# Tuning a nanobody against an Apilactobacillus dUTPase

The target is a dUTPase from Apilactobacillus, possibly a single domain of it. The nanobody sits on a surface of helices and loops where hydrophobic side chains lie among charged and polar ones.

Target sequence: MFNFEEMLKKSVADFRLSEQKSNFAVNKNNRLQKAYINLDISLSRLAKDSKRFSILSNSNMNIDITNYKNTMIKDFTESMNLFFLVANLKNWNHLIIISDDEQNKLFKNKADKEFSNVYLVIKKMMINSFFNHSEKDFTYAWKIFNKFGIVDMNLSIDDISKEFFNKN

Starting nanobody: EVQLVESGGGLVQPGGSLTLSCAASGFTLSYSWMAWYRQAPGKKRELVAAILTYDLRLYMDSVKGRFTISRDNAKNSVYLQMNSLRAEDTAVYYCAREKDLSFEVLSWGQGTLVTVSS

Predicted structure:
């Protein structure tokens, strides 16, 4: 299971250090908009690099196993960090914490036949959380994002956790 | 009761071709992650190729362009087409059912021997 409390704690600490290094003043409104835009970019990169949504056939032929795995883990972890950043900026950190029991239920779901719609729902709910200031939509996007990675993309919780905590 | 039965191994000359088959039972192949591994004498078992959901195909760098993994859900079978075979491809080849992208194997087949020699 993910330890979201420790992951969030690390993410917040890393963000504070990055702000100290930049020396650039960023107003709170601009910062939040940039966080959402980068989250949107990171989700799109995850989808692109997954090779699961290609319209042109054969583009995924001869894909290297190690490179694919490393890319997917890196892209998913980047999106997690950006969810944490948005949560921190909105004072929504409590929405990130999913109990072990809820994670068990979430990750026991079967892979979605139409998981392309699942991806689009993540994007929809994430964007709605910005415009409508919706805790409910943010929470839904976050839960489906985790299910999408673990169940639909078959990413390893242990590999993601290792990548997350071993980053500088 | 999951069972994986490999066949199609044998002796082949360098530059030759061979098709391995894996007959699967006890689970739904179309929603499963399947892989071929190989083990040469005195070496560790290594991942060769994997086929993921929606027929995404992954390959070890040393076999890219020469090997093709595929599946036929109607026959509940997975295949490995091996072309341009080299002496270093000599190994026992194993069919496997995967848990996730950690490549933790849930089930192994018994193996089929491929020998590439003059």
């Amino acid at each position: 299971m993910f330890n979201f409390e420790e992951m969030l704690k690390k993410s917040v600490a890393d963000f504070r250090l990055s702000e100290q290094k930049s020396n650039f003043a960023v107003n709170k409104n601009n910062r939040l908009q940039k966080a959402y835009i980068n989250l949107d970019i990171s989700l799109s990169r995850l989808a692109k690099d997954s090779k699961r949504f290609s319209i042109l056939s054969n583009s995924n032929m001869n894909i290297d196993i190690t490179n694919y795995k490393n890319t997917m883990i890196k892209d998913f972890t980047e999106s997690m960090n950006l969810f944490f950043l948005v949560a921190n900026l909105k004072n929504w950190n409590h929405l990130i914490i999913i109990s072990d029991d809820e994670q068990n239920k979430l990750f026991k779901n079967k892979a979605d036949k139409e998981f392309s719609n699942v991806y689009l729902v993540i994007k929809k709910m994430m964007i709605n959380s910005f415009f409508n200031h919706s805790e409910k939509d943010f929470t839904y996007a976050w839960k489906i994002f985790n299910k999408f990675g673990i169940v639909d993309m078959n990413l390893s919780i242990d590999d993601i956790s290792k990548e997350f905590f071993n980053k500088n | 009761e999951v069972q994986l039965v490999e066949s199609g191994g044998g002796l082949v000359q360098p530059g030759g071709s061979l098709t391995l088959s894996c007959a699967a039972s006890g689970f739904t192949l179309s929603y499963s992650w399947m892989a071929w591994y190989r083990q040469a004498p005195g070496k560790k078992r290594e991942l060769v190729a994997a086929i993921l959901t929606y027929d995404l195909r992954l390959y070890m760098d040393s076999v890219k362009g020469r090997f093709t993994i595929s599946r036929d859900n109607a026959k509940n079978s997975v295949y490995l087409q091996m072309n341009s075979l080299r002496a270093e491809d000599t190994a026992v080849y194993y069919c496997a059912r995967e848990k996730d992208l950690s490549f933790e194997v849930l089930s192994w087949g018994q193996g089929t021997l491929v020998t590439v020699s003059s």

Numbering is sequential along each chain, with no antibody scheme applied. At the start, the binder's CDR2 covers target Ile63, Ile65 and Tyr68, while CDR1 and CDR3 meet the loop around target Asn154. All structures and binding effects here are computed, and confirming them would take experiments.

## Trial 1: Arg57 to Pro and Glu98 to Val

Changing binder Arg57 to Pro and Glu98 to Val is predicted to boost binding, and this variant becomes the incumbent, the best design so far. Position 57 in CDR2 only grazes the target before and after, and position 98 in CDR3 has no lasting contact. Elsewhere, binder Met60 gains packing on target Ile65, and binder Leu101 engages target Lys69. The benefit may be indirect, and neither change can be credited alone.

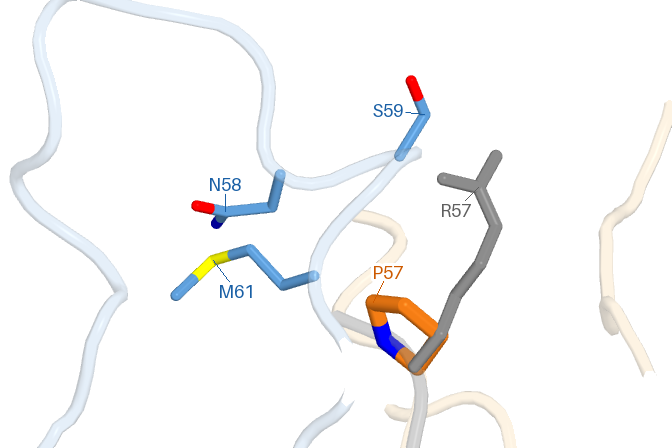
Arg57 to Pro near target Asn58, Ser59 and Met61, with the old side chain gray, the new one orange and target residues blue. Each close-up shows one of several predicted models, with close polar atoms joined by dashes; the discussion ignores those that don't recur across predictions.

## Trial 2: Leu56 to Thr

Binder Leu56 to Thr, in CDR2, is predicted to diminish binding sharply. Leucine rests against target Arg52, Ile63 and Tyr68, whereas the threonine variant cannot be placed reliably. A shorter, more polar side chain probably covers this surface poorly, and Leu56 stays.

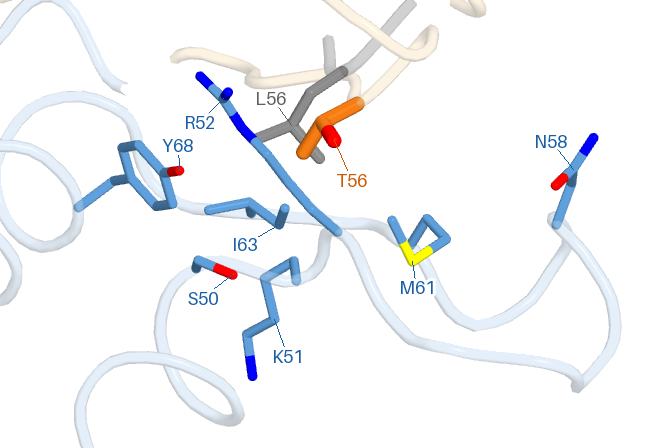
Leu56 to Thr beside target Arg52, Ile63 and Tyr68.

## Trial 3: Leu101 to Asp

In CDR3, Leu101 to Asp is predicted to diminish binding greatly. The leucine contacts target Tyr68, Lys69 and Leu155, and its backbone hydrogen-bonds to Lys69 and Asn154. Aspartate yields no convincing complex, plausibly because it puts a charge where nonpolar packing is needed. The incumbent stands.

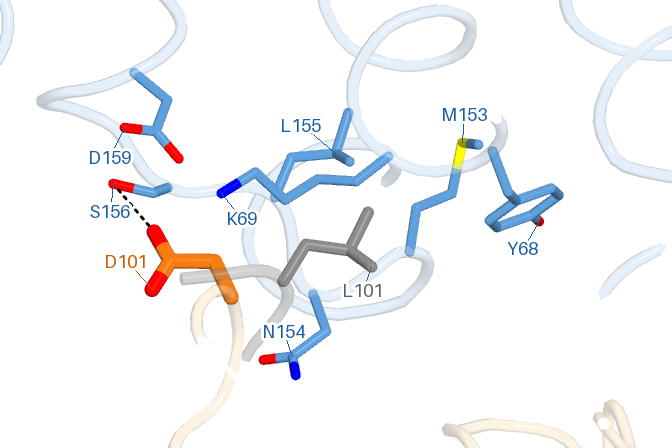
Leu101 to Asp among target Tyr68, Lys69, Asn154 and Leu155.

## Trial 4: Tyr59 to Arg

Predicted binding hardly moves with binder Tyr59 to Arg, which is not kept. Both residues pair their backbone with that of target Ile63 and Ile65. Arginine adds hydrogen bonds to target Asn62 and a salt bridge to Asp64, but binder Lys64 and Leu101 lose some packing. The gains and losses may cancel.

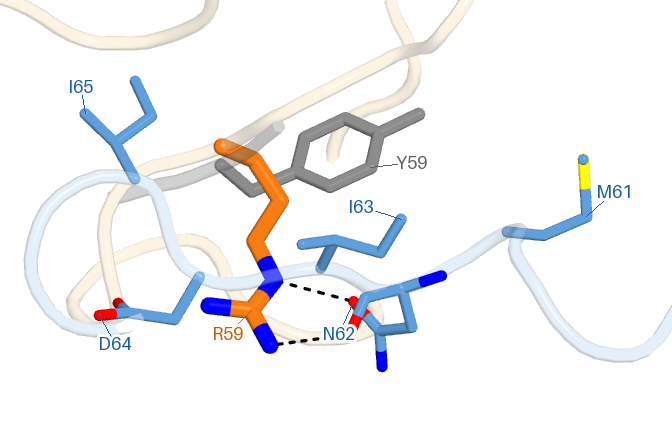
Tyr59 to Arg alongside target Asn62, Ile63, Asp64 and Ile65.

## Trial 5: Pro57 to Gln

Binder Pro57 to Gln is predicted to leave binding about level, so proline remains. Either side chain merely brushes target Ile63. Binder Met60 loses its packing on target Ile65, and binder Leu101 its hydrogen bond to target Lys69, suggesting that these contacts alone do not explain the first trial's gain.

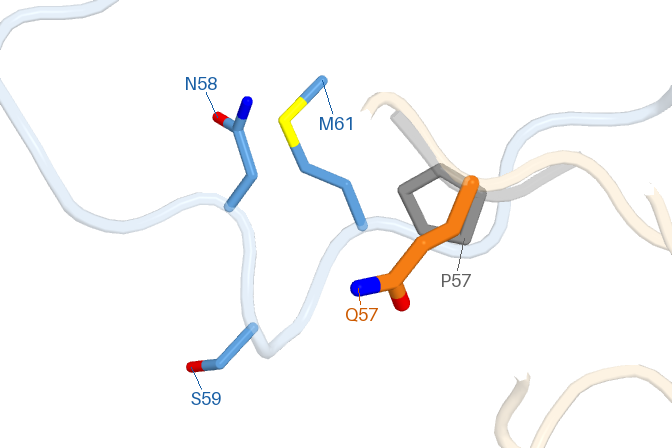
Pro57 to Gln near target Asn58, Ser59 and Met61.

## Trial 6: Trp33 to Val

Trp33 to Val, in CDR1, is predicted to boost binding greatly and joins the incumbent. Tryptophan packs against target Asn154 and hydrogen-bonds to it, while valine makes no persistent contact. Binder Asp100 now forms a salt bridge with target Arg52 and touches Met153, and CDR2 trades some contacts. Removing the bulky ring may let the nanobody settle more favorably.

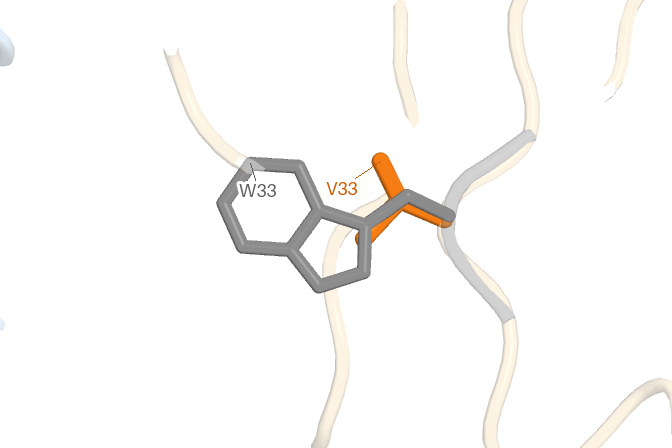
Trp33 to Val, with the earlier binder superposed on the new complex and no target residue near enough to draw.

## Trial 7: Pro57 to Asn and Leu101 to Arg

Together, binder Pro57 to Asn and Leu101 to Arg are predicted to diminish binding severely, and both are dropped. In the incumbent, the proline touches target Asn58 and the leucine lies against target Tyr68 and Met153. The variant has no dependable placement. Charge at 101 is the likelier culprit, given the aspartate result, but it is not isolated here.

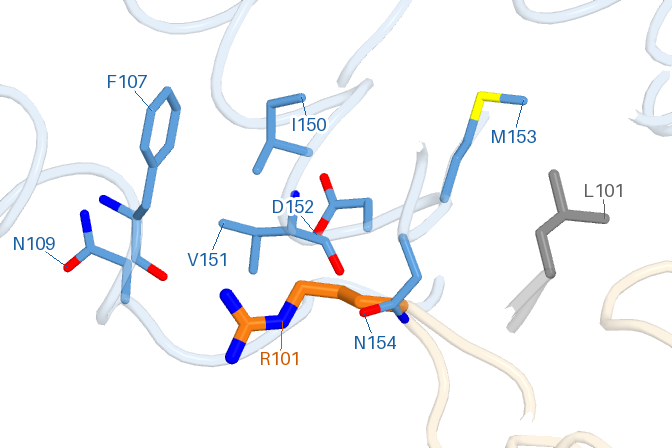
Leu101 to Arg, overlaid on the earlier complex near target Asp152, Met153 and Asn154.

## Trial 8: Tyr31 to Glu and Leu56 to Gln

Binder Tyr31 to Glu with Leu56 to Gln is predicted to diminish binding steeply, leaving the incumbent in place. The CDR1 tyrosine normally leans on target Lys113, and the leucine on target Lys51, Asn58 and Tyr68. No credible complex emerges afterward. Polarity at 56 would fit the threonine result, though the glutamate may contribute.

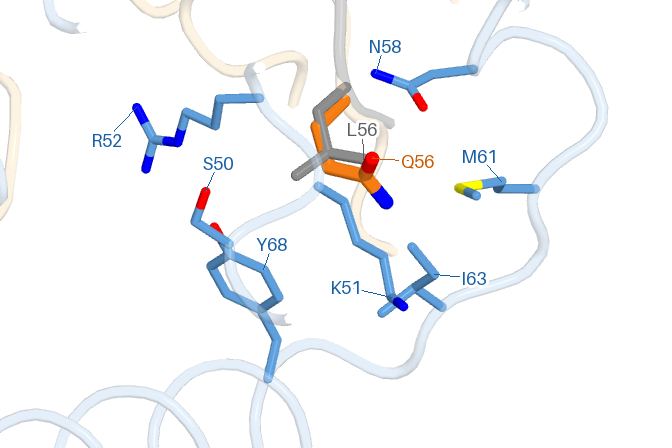
Leu56 to Gln, overlaid on the earlier complex beside target Lys51, Asn58 and Tyr68.

## Trial 9: Tyr54 to Asp and Leu56 to Ile

The CDR2 changes Tyr54 to Asp and Leu56 to Ile have little net effect on predicted binding and are not adopted. Aspartate keeps contact with target Arg52 and Asn58 but gives up Phe115 and Ser116. Isoleucine retains target Lys51 and Asn58, exchanging Tyr68 for Arg52. Position 56 seems to accept another hydrophobic residue of leucine's size, at least in this pairing.

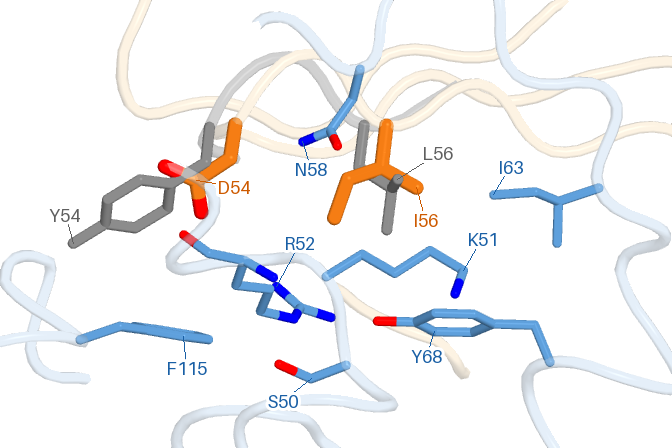
Tyr54 to Asp and Leu56 to Ile near target Lys51, Arg52, Tyr68 and Phe115.

## Trial 10: Leu58 to Met and Lys99 to Asn

Pairing binder Leu58 to Met with Lys99 to Asn is predicted to diminish binding heavily, so neither is kept. The leucine sits on target Ile63, Ile65 and Tyr68, and the CDR3 lysine against target Asn154. The variant cannot be positioned with confidence. Flexible methionine may fit the hydrophobic patch less well, but losing the lysine could matter too.

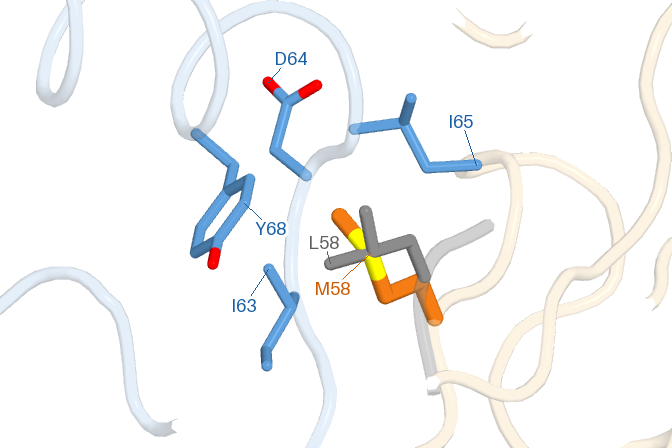
Leu58 to Met against target Ile63, Ile65 and Tyr68.

## Trial 11: Leu56 to Gln and Tyr59 to Ile

Binder Leu56 to Gln and Tyr59 to Ile are predicted to diminish binding sharply and are set aside. The leucine's packing around target Lys51 and Tyr68, and the tyrosine's on target Asn62, give way to an uncertain arrangement. A polar residue at 56 is again suspect, although β-branched isoleucine might also disturb the backbone pairing at 59.

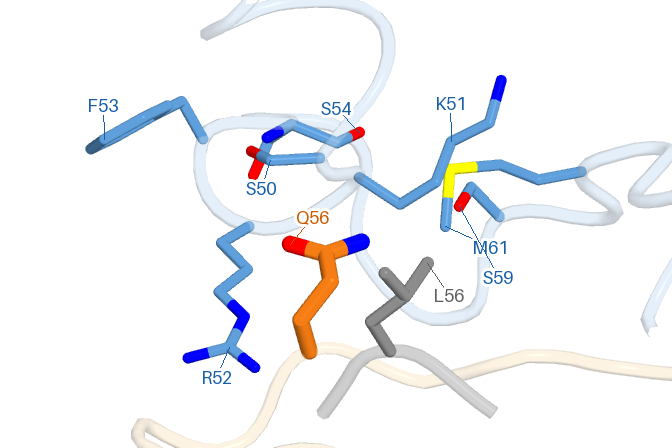
Leu56 to Gln near target Ser50, Lys51 and Arg52.

## Trial 12: Thr53 to Lys and Leu58 to Phe

Within CDR2, Thr53 to Lys plus Leu58 to Phe is predicted to diminish binding greatly, and the incumbent holds. Threonine hydrogen-bonds to target Arg52; lysine does so through its backbone and also reaches target Val151 and Asn154. Phenylalanine keeps leucine's partners, but binder Leu47 and Leu52 lose target Ile65 and Tyr68, respectively. The larger ring may prop the interface open, though the lysine could share the blame.

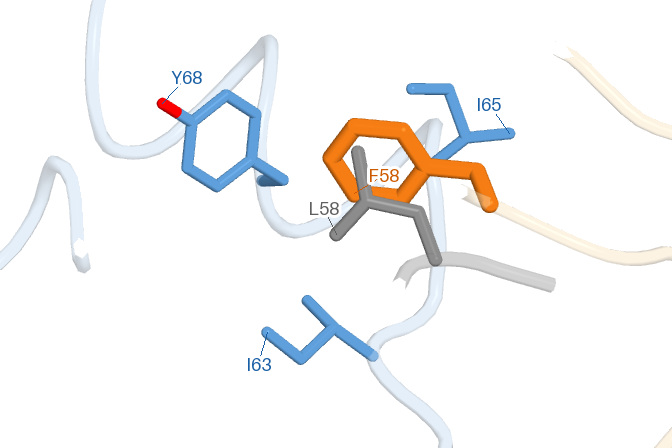
Leu58 to Phe against target Ile63, Ile65 and Tyr68.

## Trial 13: Thr53 to Trp

With binder Thr53 to Trp, predicted binding is essentially unchanged, and threonine stays. Tryptophan holds target Arg52 through its backbone and adds contacts with Ala111, Asp112, Asp152 and Asn154. Losses elsewhere, including the salt bridge from binder Asp100 to target Arg52, may offset these additions.

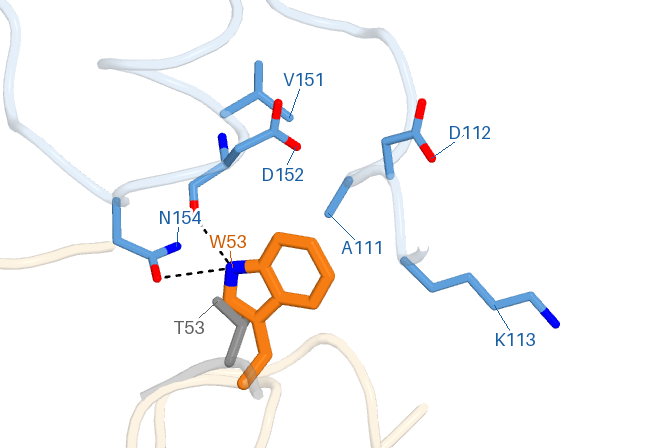
Thr53 to Trp near target Ala111, Asp152 and Asn154, with the earlier binder superposed on the new complex.

## Trial 14: Tyr31 to Phe

Binder Tyr31 to Phe is predicted to be roughly neutral for binding and is not carried forward. Either ring lies against target Lys113, so the hydroxyl appears dispensable. Binder Tyr54 loses its packing on target Phe115 without evident cost.

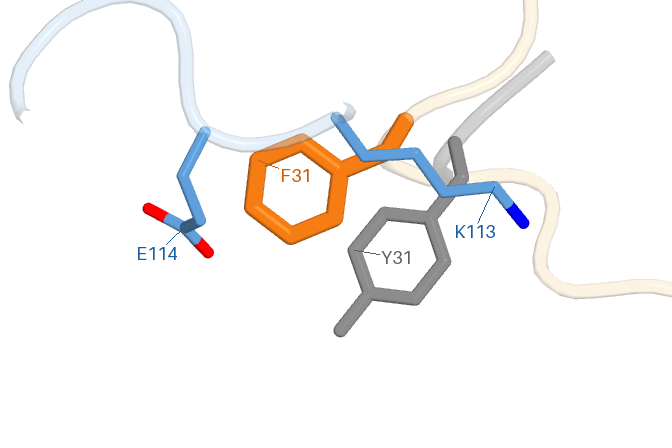
Tyr31 to Phe beside target Lys113 and Glu114.

## Trial 15: Ser102 to Ala

Changing Ser102 to Ala in CDR3 is predicted to boost binding, giving a new incumbent. Serine only skims target Asn154, and alanine is similarly loose against target Lys69, Ser156 and Asp159. Elsewhere, binder Val33 meets target Asn154, and binder Tyr31 shifts from target Lys113 to Lys110. The local contacts do not explain the gain.

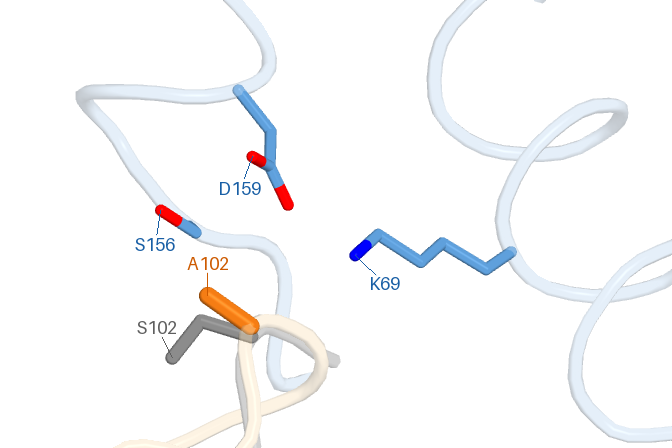
Ser102 to Ala near target Lys69, Ser156 and Asp159, with the earlier binder superposed on the new complex.

## Trial 16: Ala102 to Trp

Binder Ala102 to Trp is predicted to diminish binding, so alanine is retained. Where alanine scarcely reaches the target, tryptophan presses on its Asp158 and Asp159, and CDR2 contacts rearrange. Shielding these carboxylates from water may cost more than the packing returns.

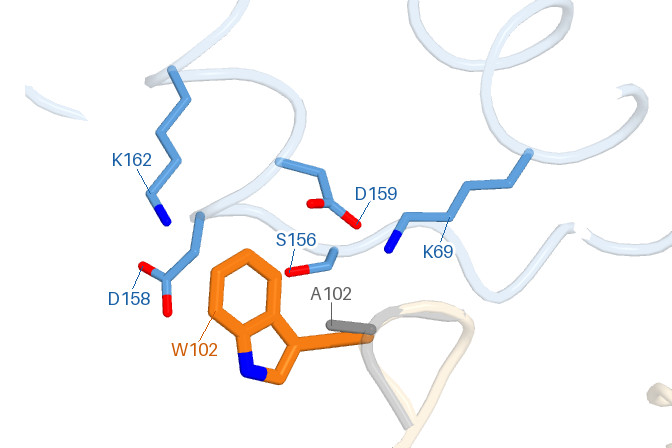
Ala102 to Trp beside target Asp158, Asp159 and Lys162.

## Trial 17: Leu58 to Tyr and Tyr59 to Ile

Combining binder Leu58 to Tyr with Tyr59 to Ile is predicted to diminish binding severely, and the incumbent is unchanged. The original pair supplies packing and backbone hydrogen bonds at target Ile63 and Ile65, while the variant finds no reliable fit. Tyrosine may crowd this patch, but isoleucine at 59 also accompanies the loss in trial 11, so the cause remains open.

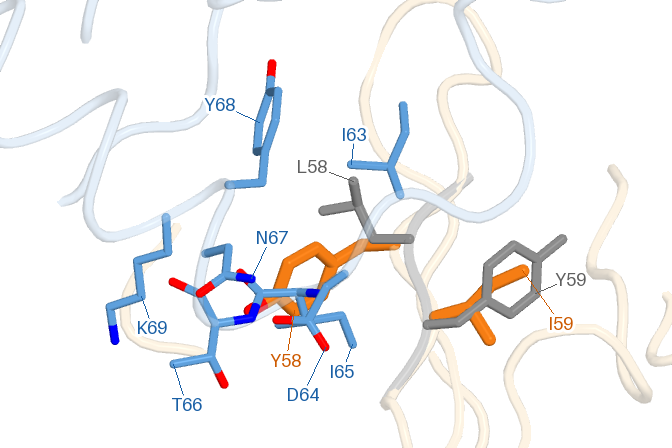
Leu58 to Tyr and Tyr59 to Ile, overlaid on the earlier complex near target Ile63, Ile65 and Tyr68.

## The final design and what this target wants

The best design comes from trial 15 and carries Trp33 to Val, Arg57 to Pro, Glu98 to Val and Ser102 to Ala. Together these changes are predicted to boost binding greatly over the start, with a confidently modelled interface.

Final nanobody: EVQLVESGGGLVQPGGSLTLSCAASGFTLSYSVMAWYRQAPGKKRELVAAILTYDLPLYMDSVKGRFTISRDNAKNSVYLQMNSLRAEDTAVYYCARVKDLAFEVLSWGQGTLVTVSS

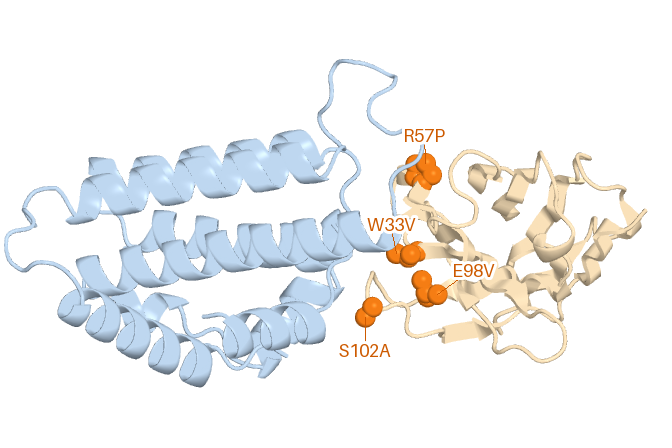
The final complex, with the target pale blue, the binder pale orange and side chains that differ from the start as orange spheres.

The predictions favor a binder that covers target Ile63, Ile65 and Tyr68 with medium-sized aliphatic side chains. Binder Leu56, Leu58 and Leu101 carry this packing, supported by Leu47, Leu52, Met60 and Phe103. Single changes support leucine at 56 and 101, while the evidence at 58, and for isoleucine as an alternative at 56, comes only from pairs. Backbone hydrogen bonds flank the packing, from binder position 59, where tyrosine or arginine serves, and from 101 to target Asn154.

Small side chains are favored at binder positions 33 and 102, valine and alanine respectively, while 31, 53, 54 and 57 tolerate some variation. The predictions argue against polarity at 56, charge at 101, tryptophan at 33 or 102 and, less certainly, methionine or aromatic rings at 58 and isoleucine at 59.